Mutating a minibinder against a bacterial ABM domain-containing protein

The target is a bacterial ABM domain-containing protein with this sequence: MIVAAFKYKVNPEFQEEFEGLYSYARKHVSMIEGYDGHEVYNGENGHNMLVVYFKDKDSFLIWDEHPEHKKYKERGKTEIFESYDVSVGEVFERHTK

The starting binder is: NIEGLTKAEIRQELREVDRSLDRLLERIEEEIARLQAELEGAGGGEAAELRAAIAELREFAEFARKFKKRKRDALEERLNELNQ

A model of the two together, with the target as the first chain:
Amino acid sequence: MIVAAFKYKVNPEFQEEFEGLYSYARKHVSMIEGYDGHEVYNGENGHNMLVVYFKDKDSFLIWDEHPEHKKYKERGKTEIFESYDVSVGEVFERHTK
Amino acid sequence: NIEGLTKAEIRQELREVDRSLDRLLERIEEEIARLQAELEGAGGGEAAELRAAIAELREFAEFARKFKKRKRDALEERLNELNQ
Repeated sequence: MIVAAFKYKVNPEFQEEFEGLYSYARKHVSMIEGYDGHEVYNGENGHNMLVVYFKDKDSFLIWDEHPEHKKYKERGKTEIFESYDVSVGEVFERHTK
Repeated sequence: NIEGLTKAEIRQELREVDRSLDRLLERIEEEIARLQAELEGAGGGEAAELRAAIAELREFAEFARKFKKRKRDALEERLNELNQ
């Protein structure tokens, strides 16, 4: 299992554009066979975290290397996000209740 | 890691790549068909938005086909090496 953890704060002037891109991303990532859901955590002062689950690395790479997703990542780096931090890892242990 | 796989494991990965990417392509085509049906009754700005969404899905399908080909080519190359 692959977990992608995306911490971000959106520049307020780009909030509407971000919401459109998120809606697009959510719709398209769900078509990927190995997509296994996502969670959004909204923190104080606009600090948020998106966690996305993939069955395997190939499923993640289909999403990560998607041309439109690459384009949106470039806009994020340059304009949309005030700050961001991305961690992608393979899960070797998981506990749930 | 392709280099650590046996011939049988490579063949299994080839089947899994085909299954998963073919399912993705099927889902993309289903969504395109749904949007094309909506386009039949749309005009002006709505029609333009639907056409743009269809074009994006076609780009995604093309990317998925290329991804499938690259993965298959790597696995088949390794299988060919093991057969020599």

All the structures here are computed, so read every effect on binding as a prediction rather than a measurement.

1. Following F67G, predicted binding is greatly reduced relative to the starting design, which serves as the template (the best design so far). F67, on the binder's second helix, rests against target D58, L61 and I62. With glycine there, no reliable bound arrangement emerges. Losing the ring probably removes an important hydrophobic contact, and glycine may also loosen the helix.

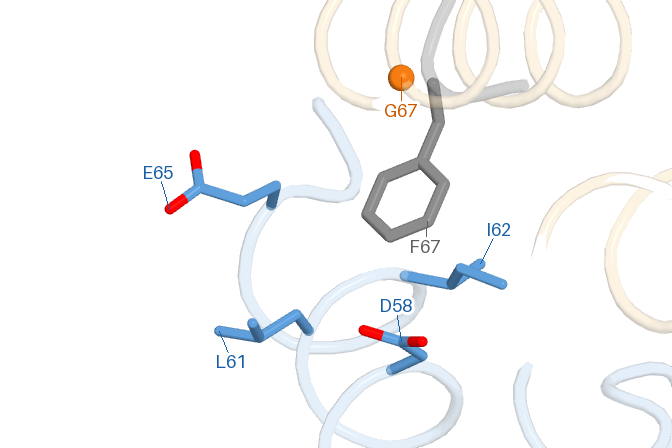
F67G near target D58, L61, I62 and E65, with the old side chain in gray, the new residue in orange and target residues in blue. The close-ups each come from a single predicted structure, whose polar contacts are dashed; a bond that most other predictions lack is treated as absent in the text.

2. L57Q may render the binder less potent than the template, going by the prediction. The leucine, on helix 2, lies against target H28 and M31. Glutamine hydrogen-bonds to H28 but gives up M31. Binder E31 also leaves M31 and pairs with target K27, while binder I28 picks up M31 and binder E56 hydrogen-bonds to target Y24. The new polar contacts apparently do not repay the loss of leucine's nonpolar surface.

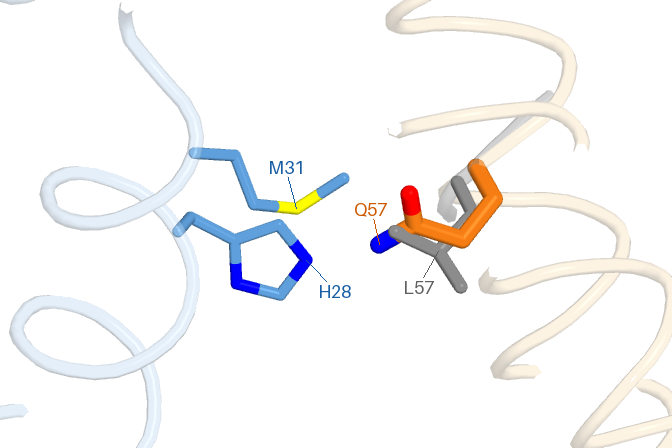
L57Q beside target H28 and M31.

3. Introducing E31L into the binder sharply lowers its predicted affinity. The glutamate, on helix 1, touches target M31, so leucine looks like a reasonable partner, yet the variant has no dependable placement on the target. The original contact doesn't explain so large an effect.

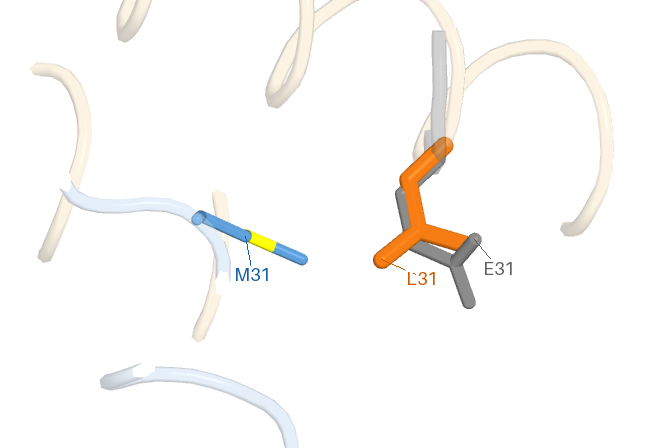
E31L near target M31, with the variant overlaid on the earlier design's pose.

4. The L24Y variant is predicted to bind less tightly than the template. Binder L24, on helix 1, nestles against target M31 and I32. Tyrosine keeps both and reaches I62 as well, while binder R23 gains contact with target E33 and binder E31 forms a salt bridge to target K27. Added contacts need not mean a better fit: the larger ring or its hydroxyl may sit awkwardly in this nonpolar patch.

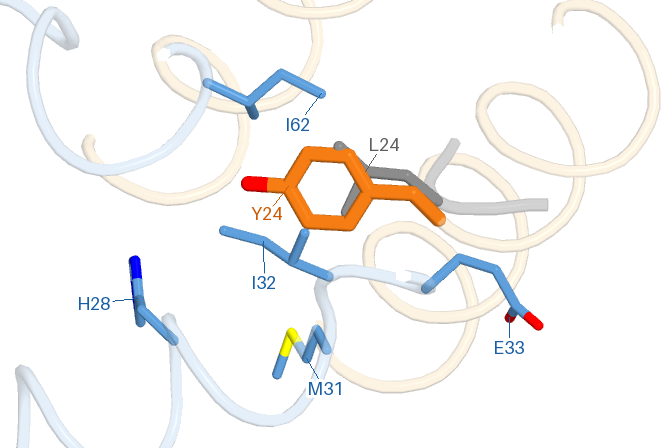
L24Y among target H28, M31, I32, E33 and I62.

5. Following S20R, predicted binding is enhanced, and this candidate becomes the template. The serine on helix 1 simply touches target E33, whereas arginine forms a salt bridge with D56 in a target loop. Binder R27 loses its salt bridge to E33 and binder F67 its contact with target D58. A long, positive side chain seems to suit this acidic area well enough to outweigh both losses.

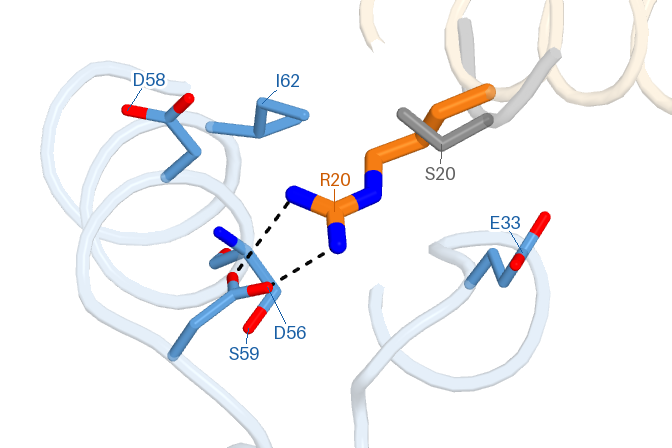
S20R with target E33, D56, D58, S59 and I62.

6. F67K is expected to make the binder less potent than the new template. Phenylalanine covers target L61 and I62, while lysine keeps only I62 and pairs with E65. Binder R70 loses its own salt bridge to E65, so that acid just changes partners. Binder R20 gains contacts with target D58 and I62, but not enough to compensate. Together with F67G, this suggests position 67 needs hydrophobic bulk, which lysine's slender chain only partly supplies.

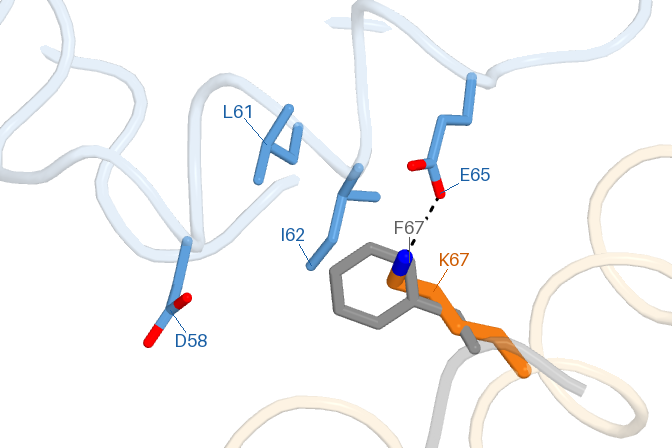
F67K next to target D58, L61, I62 and E65.

7. Introducing R27V leaves the computed affinity about where it is, and the template stays. The arginine on helix 1 leans on target M31 and hydrogen-bonds to its backbone. Valine retains the nonpolar contact without the hydrogen bond, which suggests that bond contributes little overall.

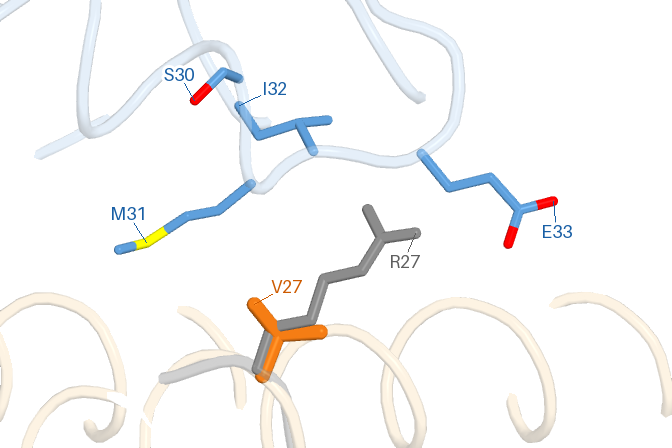
R27V alongside target S30, M31, I32 and E33.

8. The E56Q variant binds more tightly than the template in the model, so it takes over, carrying S20R with it. Binder E56, on helix 2, touches target Y24 and E68, which puts two negative charges close together. Glutamine has nearly the same shape and keeps both contacts, but is neutral. The likely benefit is relief of repulsion with the fit preserved.

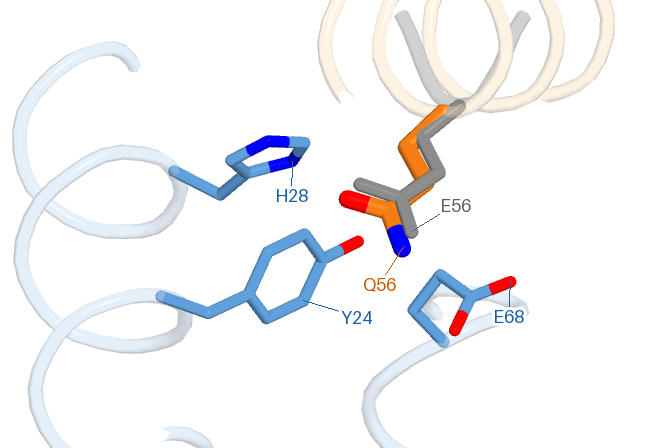
E56Q near target Y24, H28 and E68.

9. Following F60H, modeled binding is much reduced. F60, on helix 2, sits among target H28, I32 and H66. The new histidine touches and hydrogen-bonds to both target histidines but loses I32. Elsewhere, binder R20 gains contacts with the backbone of target E33 and with I62, and binder E16 no longer sits near the like charge of E33. None of this rescues the candidate. Probably the site needs a nonpolar ring that reaches I32, and burying a polar one costs more than its hydrogen bonds return.

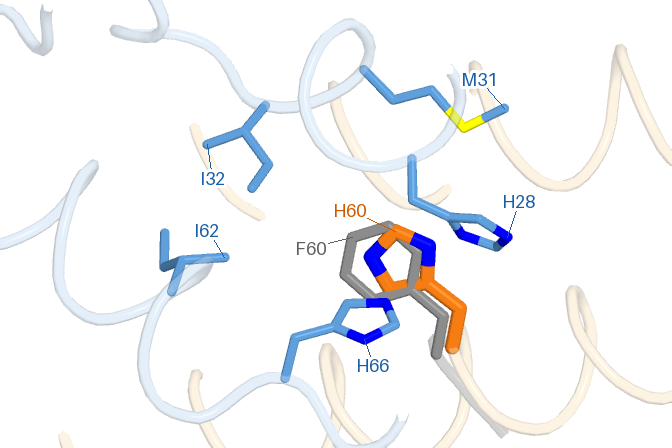
F60H surrounded by target H28, M31, I32, I62 and H66.

10. A8E is predicted to leave the binder about as potent as the template. Position 8 is early in helix 1, and neither alanine nor glutamate makes lasting contact with the target, so the added charge has no evident partner. The mutation is not kept.

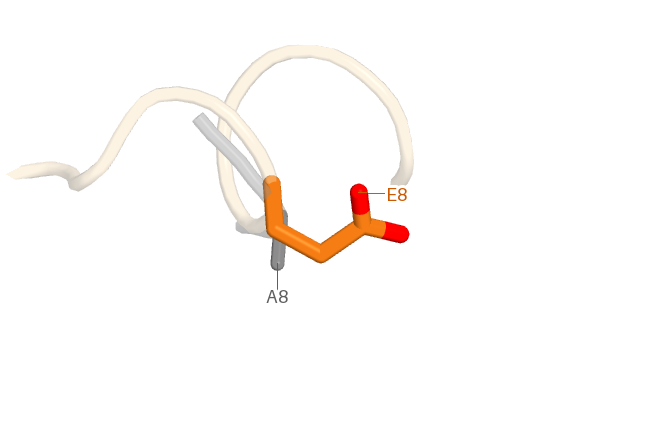
A8E, with no target residue close enough to draw.

11. Introducing Q12E keeps the predicted affinity roughly level, and the template is unchanged. Both side chains stay clear of the target, about a turn further along helix 1. This is the reverse of the swap at binder position 56, and the contrast suggests that a charge matters mainly through what lies next to it.

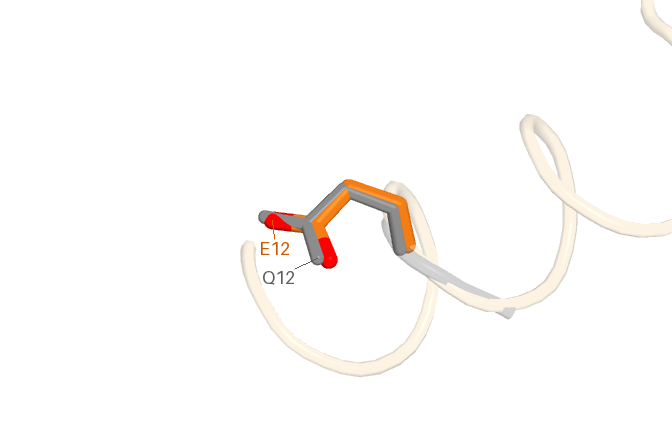
Q12E, with no target residue within drawing range.

12. The E76Q variant is computed to bind about as tightly as the template and is not carried forward. Position 76, late in helix 2, has no persistent target contact before or after, so neutralizing it has no obvious repulsion to relieve.

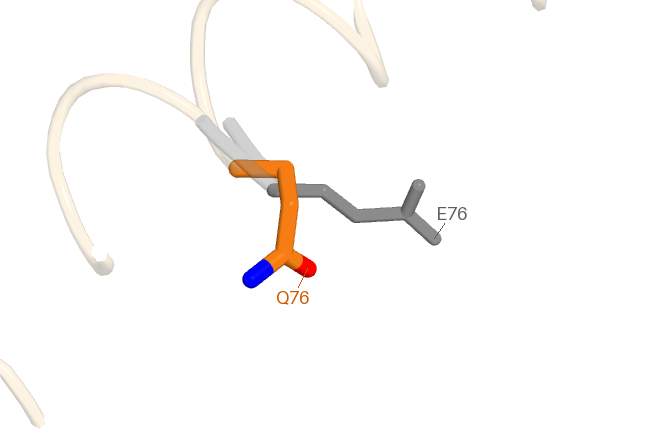
E76Q, with no target residue near enough to show.

13. Following E77R, predicted binding is essentially unaltered, so the template stands. Neither residue engages the target from this part of helix 2, which fits the indifference to a full charge reversal. Binder L24 loses its contact with target I32 in this model, without an apparent penalty.

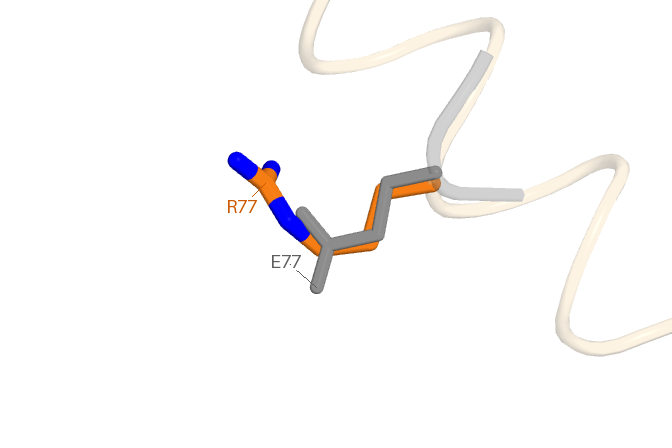
E77R, with no target residue close enough to appear.

14. F63K renders the binder less potent than the template, according to the prediction. F63, on helix 2, spreads across target I62, E65, H66 and P67, and lysine holds on to P67 alone. Binder R20 gains a hydrogen bond to target S59, binder F67 regains target D58, and binder E59 is no longer close to target E68. These adjustments seem unable to replace the ring's broad, flat contact.

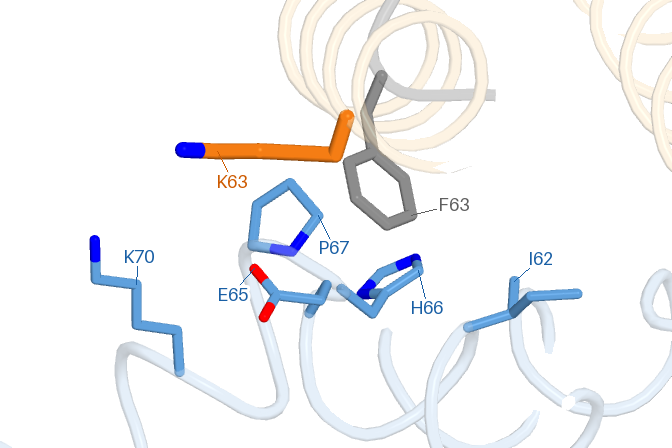
F63K facing target I62, E65, H66, P67 and K70.

15. Introducing Q56V lowers the predicted affinity. Valine touches target Y24 and E68 just as glutamine does, so the contacts alone don't explain the drop. Neutrality is evidently not the whole story at this position. Glutamine's length and polar tip may suit these neighbors better, and beta-branched valine is generally less comfortable in a helix.

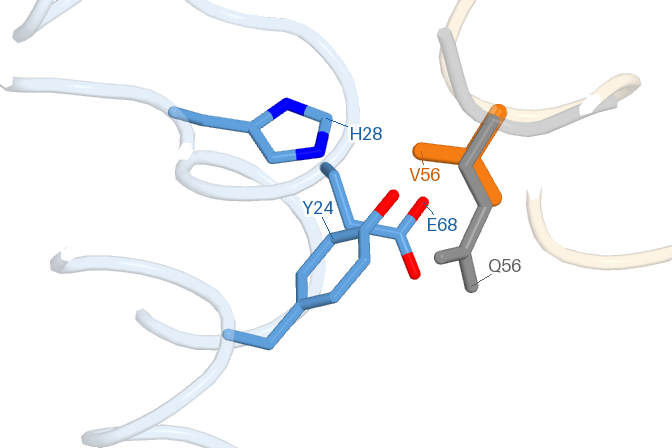
Q56V beside target Y24, H28 and E68.

16. The R27K variant is expected to bind about as tightly as the template, which is retained. Lysine stays against target M31 and loses the hydrogen bond to its backbone, as valine does. With all three side chains faring alike, some carbon surface against M31 appears sufficient, whether or not it comes with a positive charge.

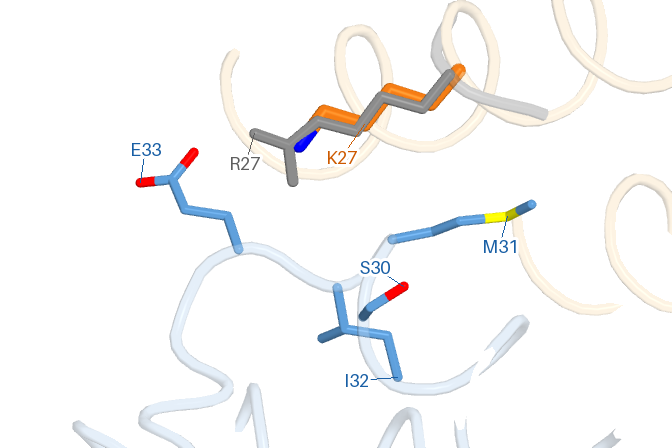
R27K near target S30, M31, I32 and E33.

17. Following F63D, predicted binding is severely reduced. Aspartate still touches target H66 and P67 but loses phenylalanine's contacts with I62 and E65, and binder R70 loses its salt bridge to E65. As with lysine, the missing ring is the likely problem. Aspartate may fare worse still because it is shorter and brings negative charge near target E65 and E68.

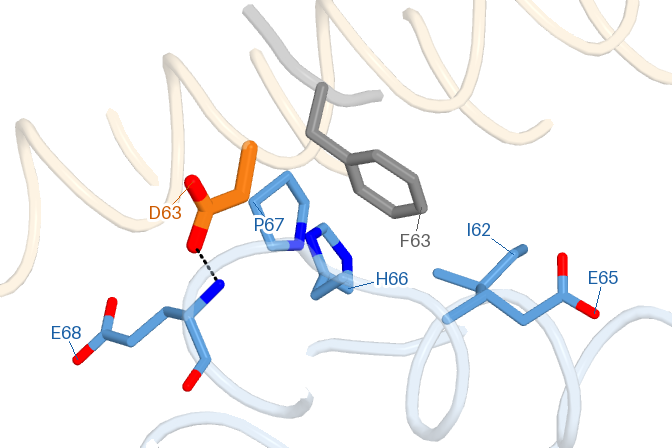
F63D facing target I62, E65, H66, P67 and E68.

18. L57F leaves the binder about as potent as the template in the prediction, and is not adopted. Phenylalanine keeps leucine's contacts with target H28 and M31, and binder K71 settles against target D58. Set beside L57Q, this suggests that position 57 needs hydrophobic character, with room for a ring but no clear reward for one.

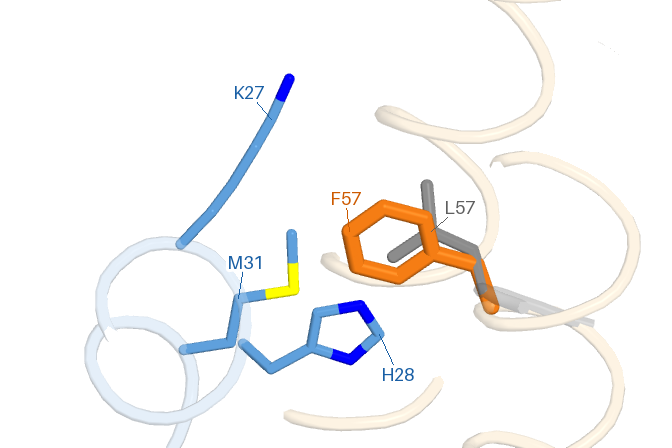
L57F against target K27, H28 and M31.

The best design overall is S20R/E56Q, which is predicted to bind far better than the starting binder. Its sequence is: NIEGLTKAEIRQELREVDRRLDRLLERIEEEIARLQAELEGAGGGEAAELRAAIAQLREFAEFARKFKKRKRDALEERLNELNQ

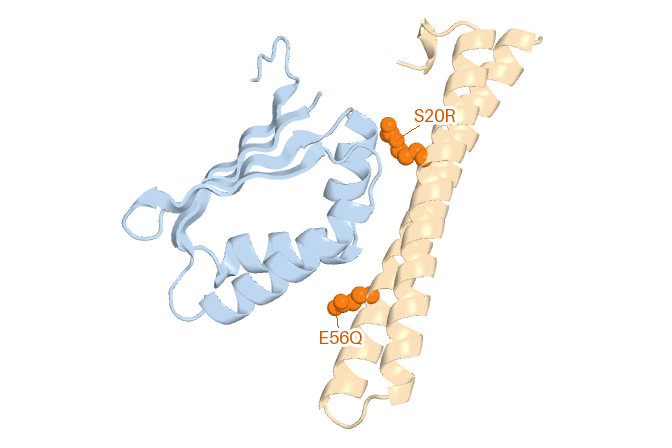
The whole final complex, with the target in pale blue, the binder in pale orange and the side chains that differ from the start as orange spheres.

For this target, the predictions favor a hydrophobic center built on binder F60, F63 and F67. These rings cover target H28, I32, L61, I62, H66 and P67, and every replacement tried is unfavorable. Beside them, position 57 takes leucine or phenylalanine against target H28 and M31, while position 24 prefers leucine to tyrosine against M31 and I32. Binder L21 also touches target I62, but is untested.

Around that center, the models favor arginine at binder position 20 to pair with target D56, and glutamine rather than glutamate or valine at position 56, next to target E68. Binder E31 is worth keeping, although the reason is unclear. The final model also has salt bridges from binder R19 and R23 to target E33, binder E59 to target K71, binder R70 to target E65 and binder K71 to target D58, none of them probed by mutating those binder residues. Position 27 accepts arginine, lysine or valine, and the changes tried at 8, 12, 76 and 77 make little difference.

What the predictions argue against is stripping out the rings, trading nonpolar contact for hydrogen bonds or charges in the center, and placing an acid at position 56 right beside target E68.